Side-chain preferences of a nanobody directed at peptide deformylase

The nanobody covers a stretch of helix, strand and loop on peptide deformylase, where acidic side chains lie among hydrophobic ones. Nothing here was measured: the structures are predictions, and every statement about binding is inferred from them.

Target sequence: MSIRRVRIIGDPVLRTPAEEVKEVTKELIELRQDLIDTMLEANGLGLAANQIGVLKKVAVINVEEIGVGKGIKVLVNPVVIFVEDTQNEEEGCLSIPGLYAELERPYFVKVEALEFKGKKLKPVTIEAEDLYARALLHEIDHLNGILFVDRMEEERRRILLARWQEERKRSLL

Starting nanobody: EVQLVESGGGVVQPGGSLRLSCVASRIGFGIKYMAWYRQTPGNQRDWLATILSADKTYYADSVKGRFTVSRDNAKNTVYLQMNSLRPEDTALYYCRDIGLLYWGQGTLVTVSS

The predicted pose of the binder on its target:
């Protein structure tokens, strides 16, 4: 349908857990398309509904770019059910433009979700590792009102956000 | 700040080969999640290839078997080896850091007689 405004850290919607999707509605189908269109326009790897101001548990990931699938994966009501091992790589977020920091995440994850099958939602189990695992965890965090910086030790988070805010203020002048 | 710089583009005859390079400016971090794209005038960028950690690689059907992506972490560089080039491979080629969401500025490849 259309490109939506990506919400930036400070907007309360990014801190509000989204609601589970109960059924396929016209609004849900429109949300799915808006997420896909907005993610691609913003050059993102993934996007969660919270990031466009909608509190439904829907997220999208460009699995083709990751090399683990075709096109864009649409996840409804995703839940992490298993994690194993660790990785430590830089992570960024469309909702905190220009902030990049190392973040430890599980290396392997199993996620249960619903996926579209025509007009219905069907259960799926996703096993992911490496970047796909990081992307899944990042988007699921968004749906729970969690930003990736919230996973950091508090003093580090405070310092990084203070620096980010200062740099953002200067660039807007 | 990370800057991605592509090089190695140029003019080549059909059937020829080129190797593109993408150098990341930030020392101290590996180039873990990198992709190559190309774009022709008036069209969207097309995904070509991805290299992830442990050098796992993936390719679009249009280039599989002809293009190879590789990485040299010591040089902070990702390569795209392009063989058996065709006129339809003429495009502006970009590298992209998938994890950090950066694009390079592109390098032009022209395949013509």
């Amino acid at each position: 349908m259309s490109i939506r405004r990506v919400r930036i850290i400070g907007d309360p919607v990014l801190r509000t857990p989204a609601e589970e999707v109960k059924e396929v509605t016209k609004e849900l189908i429109e949300l799915r398309q808006d997420l896909i269109d907005t993610m691609l326009e913003a050059n993102g790897l993934g996007l969660a509904a919270n990031q466009i101001g909608v509190l439904k548990k829907v997220a999208v990931i460009n699995v083709e770019e990751i090399g683990v699938g075709k096109g864009i994966k649409v996840l409804v009501n995703p839940v992490v059910i298993f994690v194993e091992d660790t990785q430590n790589e830089e992570e960024g977020c469309l909702s905190i433009p220009g902030l990049y920091a190392e973040l430890e995440r599980p290396y392997f994850v199993k996620v249960e979700a619903l996926e579209f099958k025509g007009k219905k939602l069907k259960p799926v189990t996703i096993e992911a590792e490496d970047l796909y695992a990081r992307a899944l965890l990042h988007e699921i965090d968004h749906l729970n009102g969690i930003l990736f910086v919230d996973r950091m030790e508090e003093e580090r988070r405070r310092i990084l956000l203070a620096r980010w805010q200062e740099e953002r203020k200067r660039s807007l002048l | 700040e990370v800057q991605l710089v592509e090089s190695g583009g140029g003019v080549v005859q059909p059937g020829g080969s080129l190797r593109l390079s993408c150098v990341a400016s930030r020392i101290g971090f590996g180039i873990k999640y990198m992709a190559w794209y190309r774009q022709t005038p008036g069209n969207q960028r097309d995904w070509l290839a991805t290299i992830l950690s442990a050098d796992k690689t993936y390719y679009a059907d249009s280039v599989k078997g002809r293009f190879t992506v590789s990485r040299d972490n010591a040089k902070n560089t990702v390569y795209l080896q392009m063989n058996s080039l065709r006129p339809e491979d003429t495009a502006l080629y970009y590298c992209r850091d998938i994890g950090l969401l950066y694009w390079g500025q592109g390098t032009l490849v022209t395949v013509s007689s």

Residues are numbered sequentially along each chain, not by an antibody scheme. All mutations are in the nanobody, and each design is made from, and compared with, the running best.

1. The first design has leucine in place of Tyr33 (CDR1) and aspartate in place of Tyr102 (CDR3). Tyr33 hydrogen-bonds to the target's Gln87 and Asp130 and lies against Glu89 and Leu131, while Tyr102 rests on the target's Tyr100. The result is a large predicted loss, with no reliable placement of the nanobody. Losing the Tyr33 hydroxyl and adding negative charge near an acidic surface are both plausible causes.

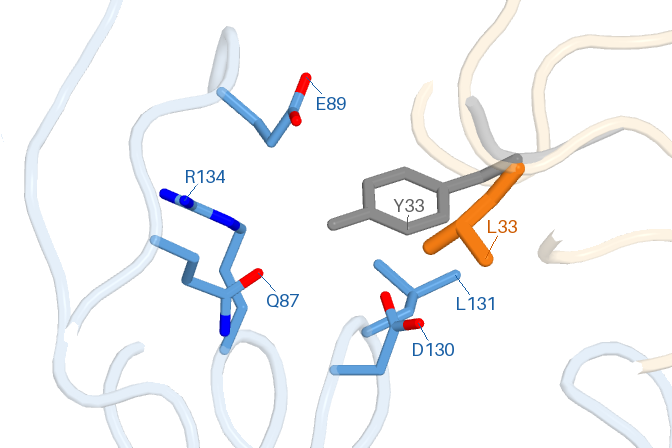
Leucine (orange) in place of Tyr33 (gray), laid onto the earlier pose, with the target's Gln87, Glu89, Asp130 and Leu131 in blue. Here and below, any dashes link polar atoms that lie close in one sampled model; only those that persist from model to model count as bonds in the text.

2. Alanine in place of Phe29 (CDR1) accompanies tyrosine in place of Ile98 (CDR3). Phe29 touches the target's Glu90, and Ile98 sits among its Leu45, Glu65 and Leu131. This design is expected to be a much weaker binder. Its pose is uncertain, perhaps because a ring fits poorly in the isoleucine's space.

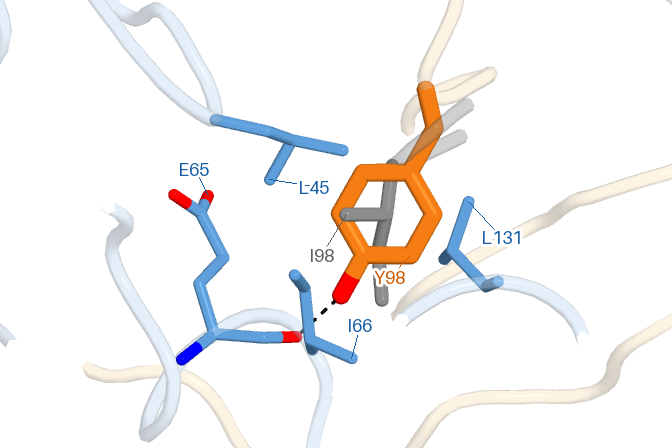
Tyrosine in place of Ile98, with the target's Leu45, Glu65, Ile66 and Leu131.

3. Here histidine stands in place of Arg26 (CDR1), and arginine in place of both Phe29 and Thr50 (CDR2). Arg26 forms a salt bridge with the target's Glu90, which Phe29 also touches, and Thr50 hydrogen-bonds to the Glu65 backbone. A large predicted loss follows, and the complex cannot be modelled with confidence. Arginine may be too long for position 50, though any of the mutations could be responsible.

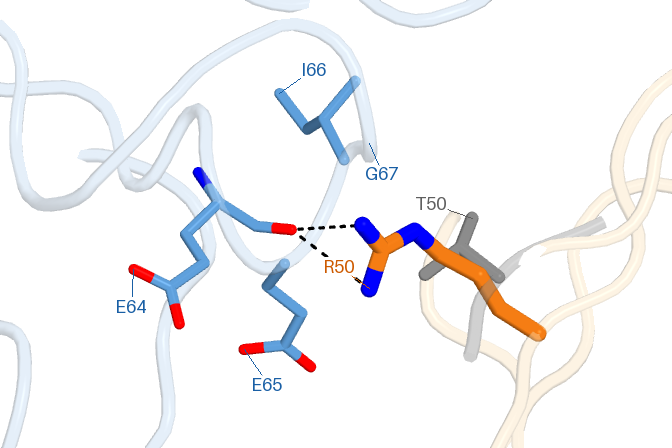
Arginine in place of Thr50, with the target's Glu64, Glu65, Ile66 and Gly67.

4. This design has tryptophan in place of Leu52 (CDR2), which contacts the target's Leu131, and asparagine in place of Gly99 (CDR3), which grazes its Gly92. Together they give a large predicted gain and become the running best. Trp52 spreads over the target's Ile66, Val68, Glu129 and Asp130 and hydrogen-bonds to the Ile66 backbone. Asn99 bonds to the Glu90 backbone and reaches Leu131. Both probably fill underused space, and hydrogen-bond donors suit exposed backbone carbonyls.

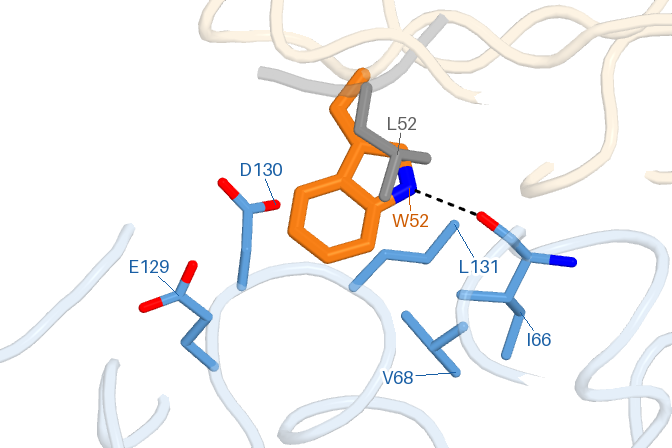
Tryptophan in place of Leu52, with the target's Ile66, Val68, Glu129, Asp130 and Leu131.

5. Tyrosine goes in place of Phe29, and phenylalanine in place of both Tyr58 (CDR2) and Tyr102. The old residues touch, respectively, the target's Glu90, its Gly67 and Val68, and, faintly, its Tyr100. The design is expected to be a stronger binder, so all three mutations are kept. Tyr29 makes no lasting contact, Phe58 retains Gly67, and Phe102 settles against Tyr100. That closer aromatic pairing may help, but the contacts explain little else.

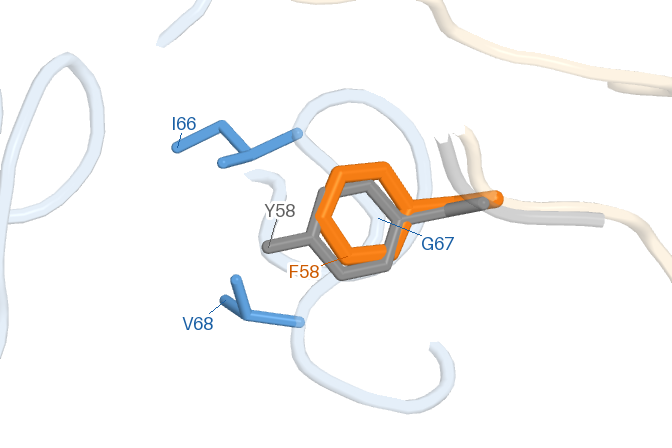
Phenylalanine in place of Tyr58, with the target's Ile66, Gly67 and Val68.

6. CDR3 receives lysine in place of Arg96 and glycine in place of Leu101. Arg96 forms a salt bridge with the target's Glu65 and bonds to its Asn43 backbone, while Leu101 lies on Gly44. The pair yields a predicted gain and is carried forward. Lys96 keeps the salt bridge, Gly101 only brushes Asn43, and the nanobody's framework Trp103 now hydrogen-bonds to that residue. Smaller side chains may let the loop sit more comfortably.

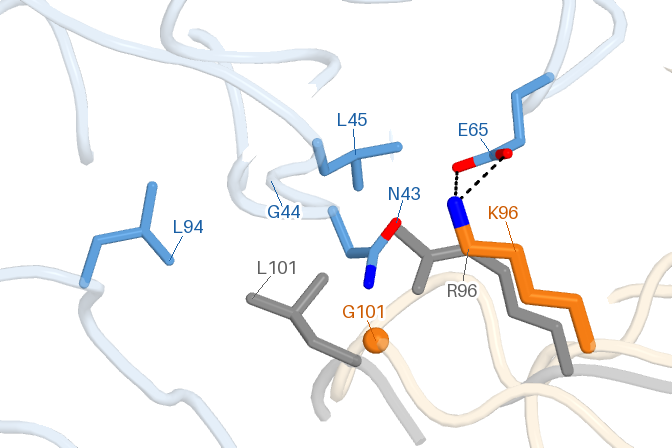
Lysine in place of Arg96 and glycine in place of Leu101, with the target's Asn43, Gly44, Glu65 and Leu94.

7. Tyrosine in place of Ile98 is combined with tryptophan in place of Phe102. Ile98 contacts the target's Glu65 and Leu131, and Phe102 its Tyr100. The predicted loss is large, and no dependable pose emerges. Enlarging both residues may crowd CDR3 against the target.

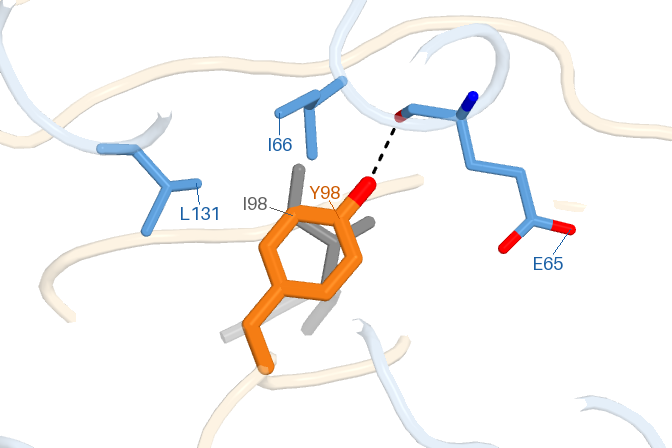
Tyrosine in place of Ile98, with the target's Glu65, Ile66 and Leu131.

8. The mutations are arginine in place of Tyr33, which lies on the target's Glu89, Asp130 and Leu131 and bonds to Asp130, and serine in place of Gly101, beside its Asn43. A weaker binder is expected. Ser101 bonds to the Asn43 backbone. Arg33 bonds to the target's Gln87 and Glu90 backbone, but loses Asp130 and approaches Arg134. Repulsion between the arginines may contribute, even on this largely acidic surface.

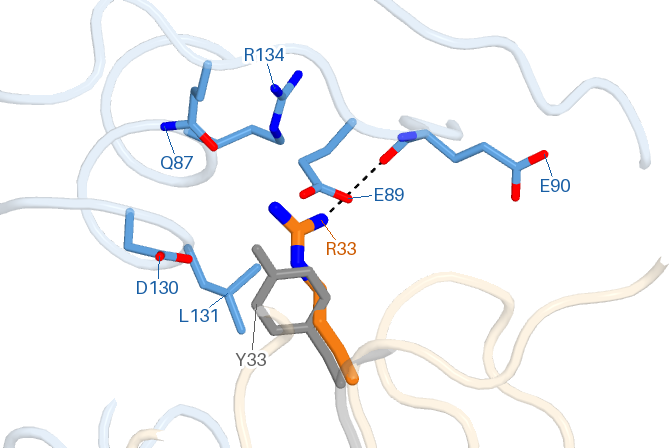
Arginine in place of Tyr33, with the target's Gln87, Glu89, Glu90, Asp130 and Arg134.

9. This design carries asparagine in place of Tyr33, tyrosine in place of Phe58 and glutamine in place of Gly101. Tyr33 spans the target's Glu89, Asp130 and Leu131, Phe58 covers Gly67, and Gly101 skims Asn43. The outcome is a predicted loss. Tyr58 adds the target's Val68 and Gln101 reaches Leu94, but Asn33 retains only Leu131, and the nanobody's Lys32 loses its salt bridge to Glu89. Asparagine is probably too short to substitute for the ring.

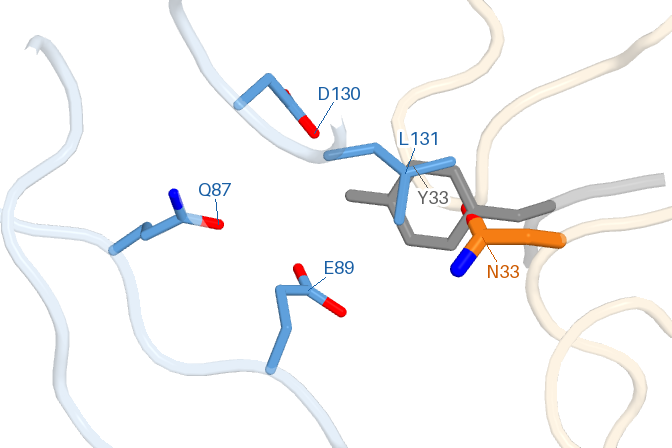
Asparagine in place of Tyr33, with the target's Gln87, Glu89, Asp130 and Leu131.

10. Asparagine in place of Phe58, proline in place of Ile98 and tyrosine in place of Phe102 alter residues that touch the target's Gly67, its Glu65 and Leu131, and its Tyr100, respectively. The design is expected to bind more weakly. Asn58 and Tyr102 keep their partners, whereas Pro98 misses Leu131 and the nanobody's Lys32 salt bridge disappears. Reduced hydrophobic contact at position 98 is one likely cause.

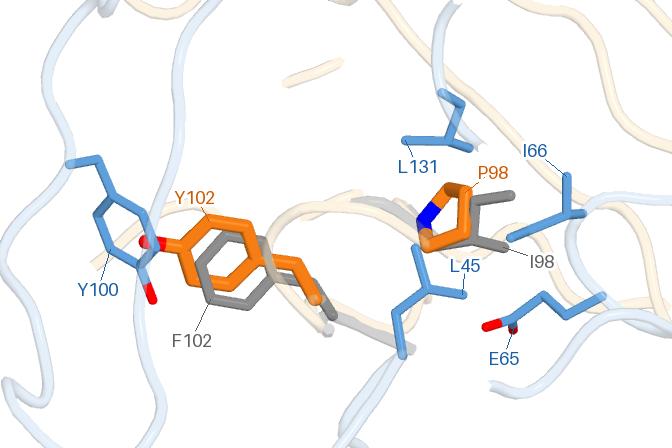
Proline in place of Ile98 and tyrosine in place of Phe102, with the target's Glu65, Tyr100 and Leu131.

11. Glutamine in place of Trp52 is paired with methionine in place of Gly101. Trp52 covers the target's Ile66, Val68, Glu129 and Asp130, and Gly101 lies at the edge of Asn43. There is a predicted loss, although Met101 reaches the target's Asn43, Gly44 and Leu94. Gln52 preserves only the hydrogen bond to the Ile66 backbone, suggesting that the indole's broad face matters beyond that bond.

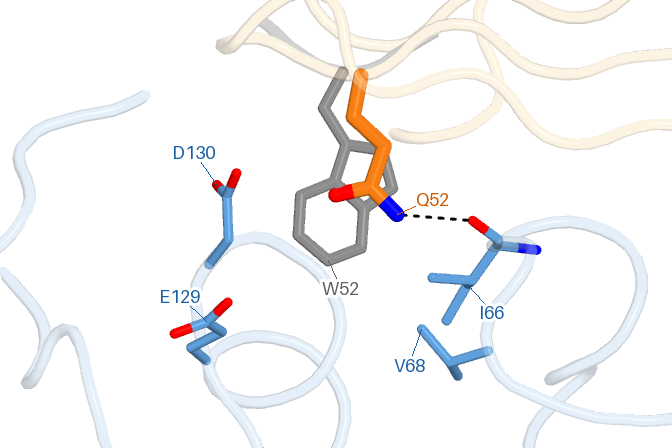
Glutamine in place of Trp52, with the target's Ile66, Val68, Glu129 and Asp130.

12. Leucine in place of Thr50 and asparagine in place of Lys96 both change partners of the target's Glu65. Thr50 bonds to its backbone and touches Ile66, while Lys96 pairs with its carboxylate. A much weaker binder is expected, with no trustworthy pose. Leucine lacks the hydroxyl and asparagine the charge, so the hold on Glu65 probably suffers twice.

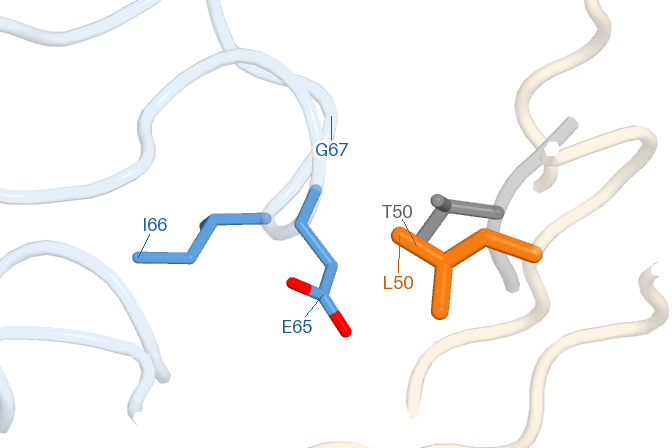
Leucine in place of Thr50, with the target's Glu65, Ile66 and Gly67.

13. CDR3 takes tyrosine in place of Ile98 and serine in place of both Asn99 and Gly101. Ile98 touches the target's Glu65 and Leu131, Asn99 its Leu131 and Glu90 backbone, and Gly101 just reaches Asn43. This brings a large predicted loss. Tyr98 leaves Glu65, contacting Leu45, Leu131 and the Glu90 backbone. Ser99 turns to the target's Tyr100, which Phe102 loses, and Ser101 bonds to Asn43. The ring can evidently fit, but perhaps only by rearranging the loop unfavorably.

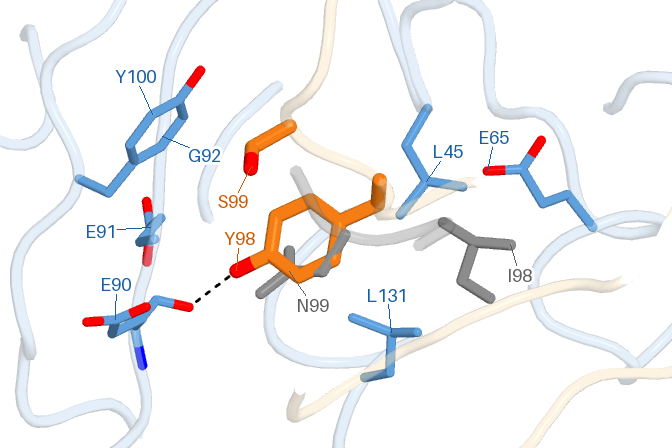
Tyrosine in place of Ile98 and serine in place of Asn99, with the target's Leu45, Glu65, Glu90, Tyr100 and Leu131.

14. Two starting residues return, with leucine in place of Trp52 and arginine in place of Lys96. Trp52 spans the target's Ile66, Val68, Glu129 and Asp130, and Lys96 pairs with Glu65. The reversion is a predicted loss. Arg96 keeps the salt bridge and regains the Asn43 backbone, but Leu52 scarcely reaches Ile66 and Asp130. The missing indole is the likelier cause, though it is not isolated.

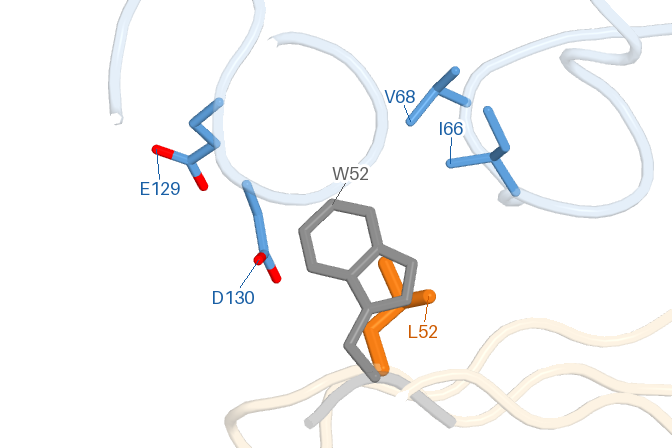
Leucine in place of Trp52, with the target's Ile66, Val68, Glu129 and Asp130.

15. This design has methionine in place of Phe58, threonine in place of Ile98 and histidine in place of Asn99. Phe58 touches the target's Gly67, Ile98 its Glu65 and Leu131, and Asn99 its Leu131 and Glu90 backbone. It is expected to be a far weaker binder. Met58 and His99 preserve the old contacts, while the smaller, polar Thr98 loses Leu131. The contacts alone do not explain so large a decline.

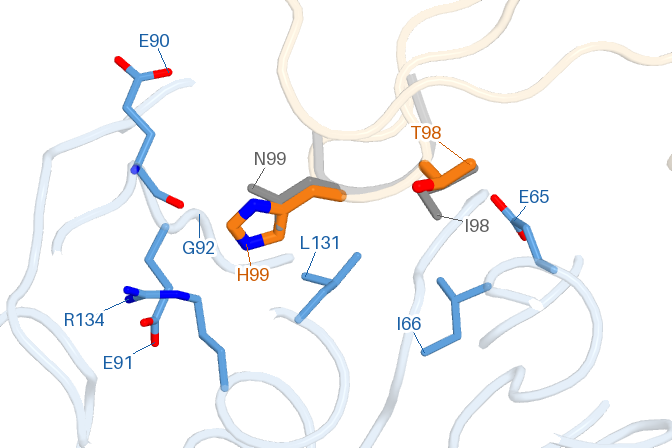
Histidine in place of Asn99 and threonine in place of Ile98, with the target's Glu65, Glu90 and Leu131.

16. Glycine in place of Ile98 and valine in place of Phe102 shorten side chains that rest on the target's Glu65 and Leu131 and on its Tyr100, respectively. A predicted loss results. Gly98 makes only glancing contact with the target's Leu45 and Glu65, Val102 finds no stable partner, and the nanobody's Asn99 slips off Leu131. CDR3 probably buries too little hydrophobic surface.

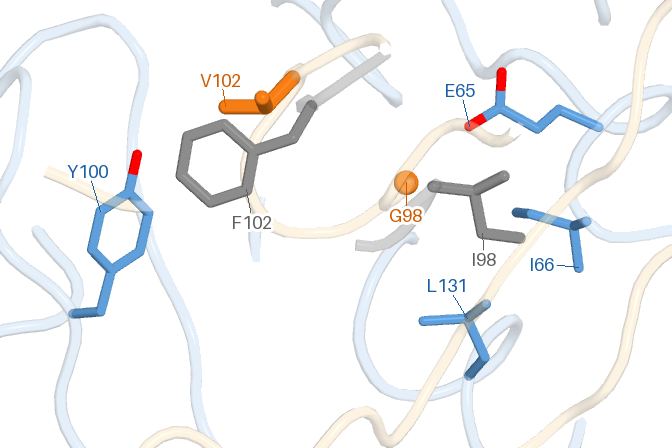
Glycine in place of Ile98 and valine in place of Phe102, with the target's Glu65, Tyr100 and Leu131.

17. Arginine in place of Ser53 (CDR2), which hydrogen-bonds to the target's Glu89, comes with tyrosine in place of Phe102, which lies on its Tyr100. Predicted binding is essentially unchanged, and neither mutation is kept. Arg53 forms a salt bridge with Glu89 and bonds to the target's Asn88 backbone, while Tyr102 loosens from Tyr100. The effects may cancel, or both may be small.

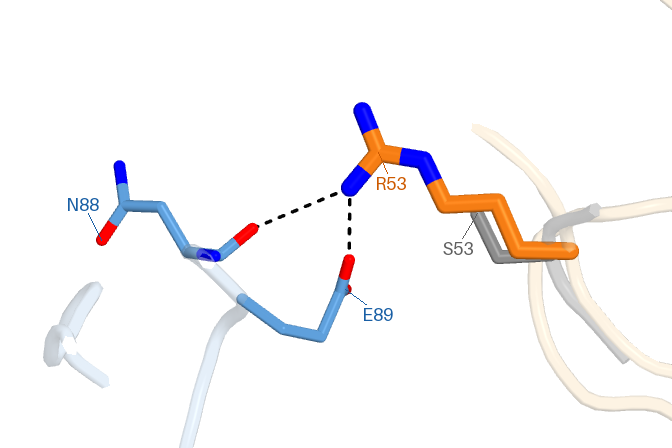
Arginine in place of Ser53, with the target's Asn88 and Glu89.

18. Leucine goes in place of Lys56 (CDR2), the salt-bridge partner of the target's Glu129, and isoleucine in place of Leu100 (CDR3), which contacts the target's Tyr100. The design is expected to be a weaker binder. Leu56 has no persistent contact. Ile100 keeps Tyr100, but the nanobody's Phe102 loses it and Asn99 leaves Leu131. Both the lost charge pair and a loop shifted by isoleucine's branching could contribute.

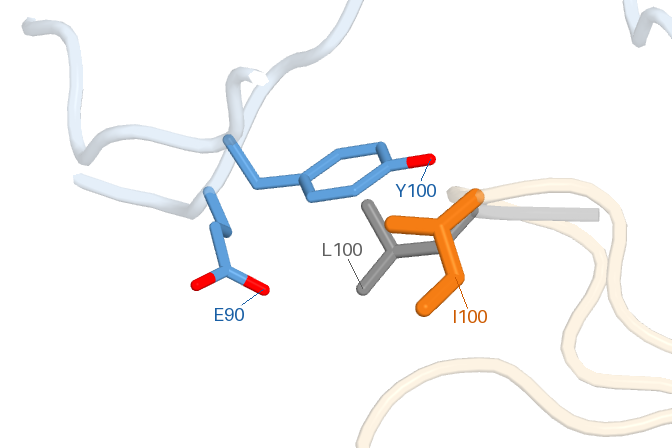
Isoleucine in place of Leu100, with the target's Glu90 and Tyr100.

The overall best is design 6, a large predicted gain over the start with a confidently modelled interface. It carries Tyr29, Trp52, Phe58, Lys96, Asn99, Gly101 and Phe102.

Final nanobody: EVQLVESGGGVVQPGGSLRLSCVASRIGYGIKYMAWYRQTPGNQRDWLATIWSADKTFYADSVKGRFTVSRDNAKNTVYLQMNSLRPEDTALYYCKDINLGFWGQGTLVTVSS

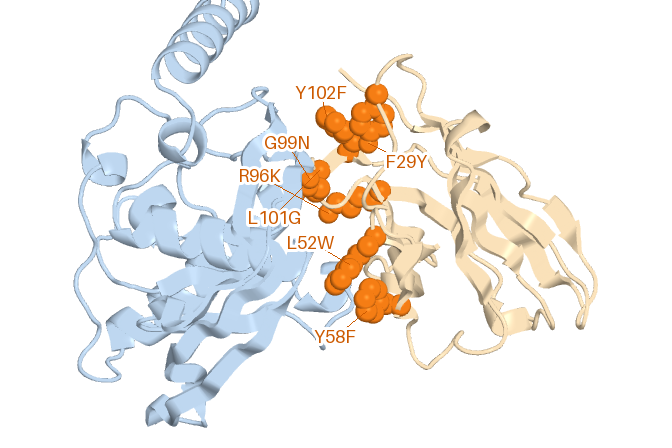
The final complex, with the target in pale blue, the nanobody in pale orange and the side chains that differ from the start as orange spheres.

Because mutations always come in groups, single-position preferences remain inferences. Around the target's Glu65, the predictions favor a positive side chain at nanobody position 96 and a small hydroxyl at 50, supported by the nanobody's framework Tyr37 and Trp47. They favor tryptophan at 52 to cover the target's Ile66, Val68, Glu129 and Asp130, and the nanobody's Tyr33, Ile98 and Asn99 around the target's Leu131. The nanobody's Lys32 and Lys56 suit the target's Glu89 and Glu129, and its Leu100 and Phe102 suit the target's Tyr100.

The predictions disfavor designs that replace the ring at nanobody position 33, shrink 52, enlarge 50, remove the charge at 56 or 96, or exchange Ile98 for an aromatic, polar or smaller residue. Extra contacts at 101 never accompany a predicted gain, and adding positive charge does not by itself appear sufficient on this acidic surface.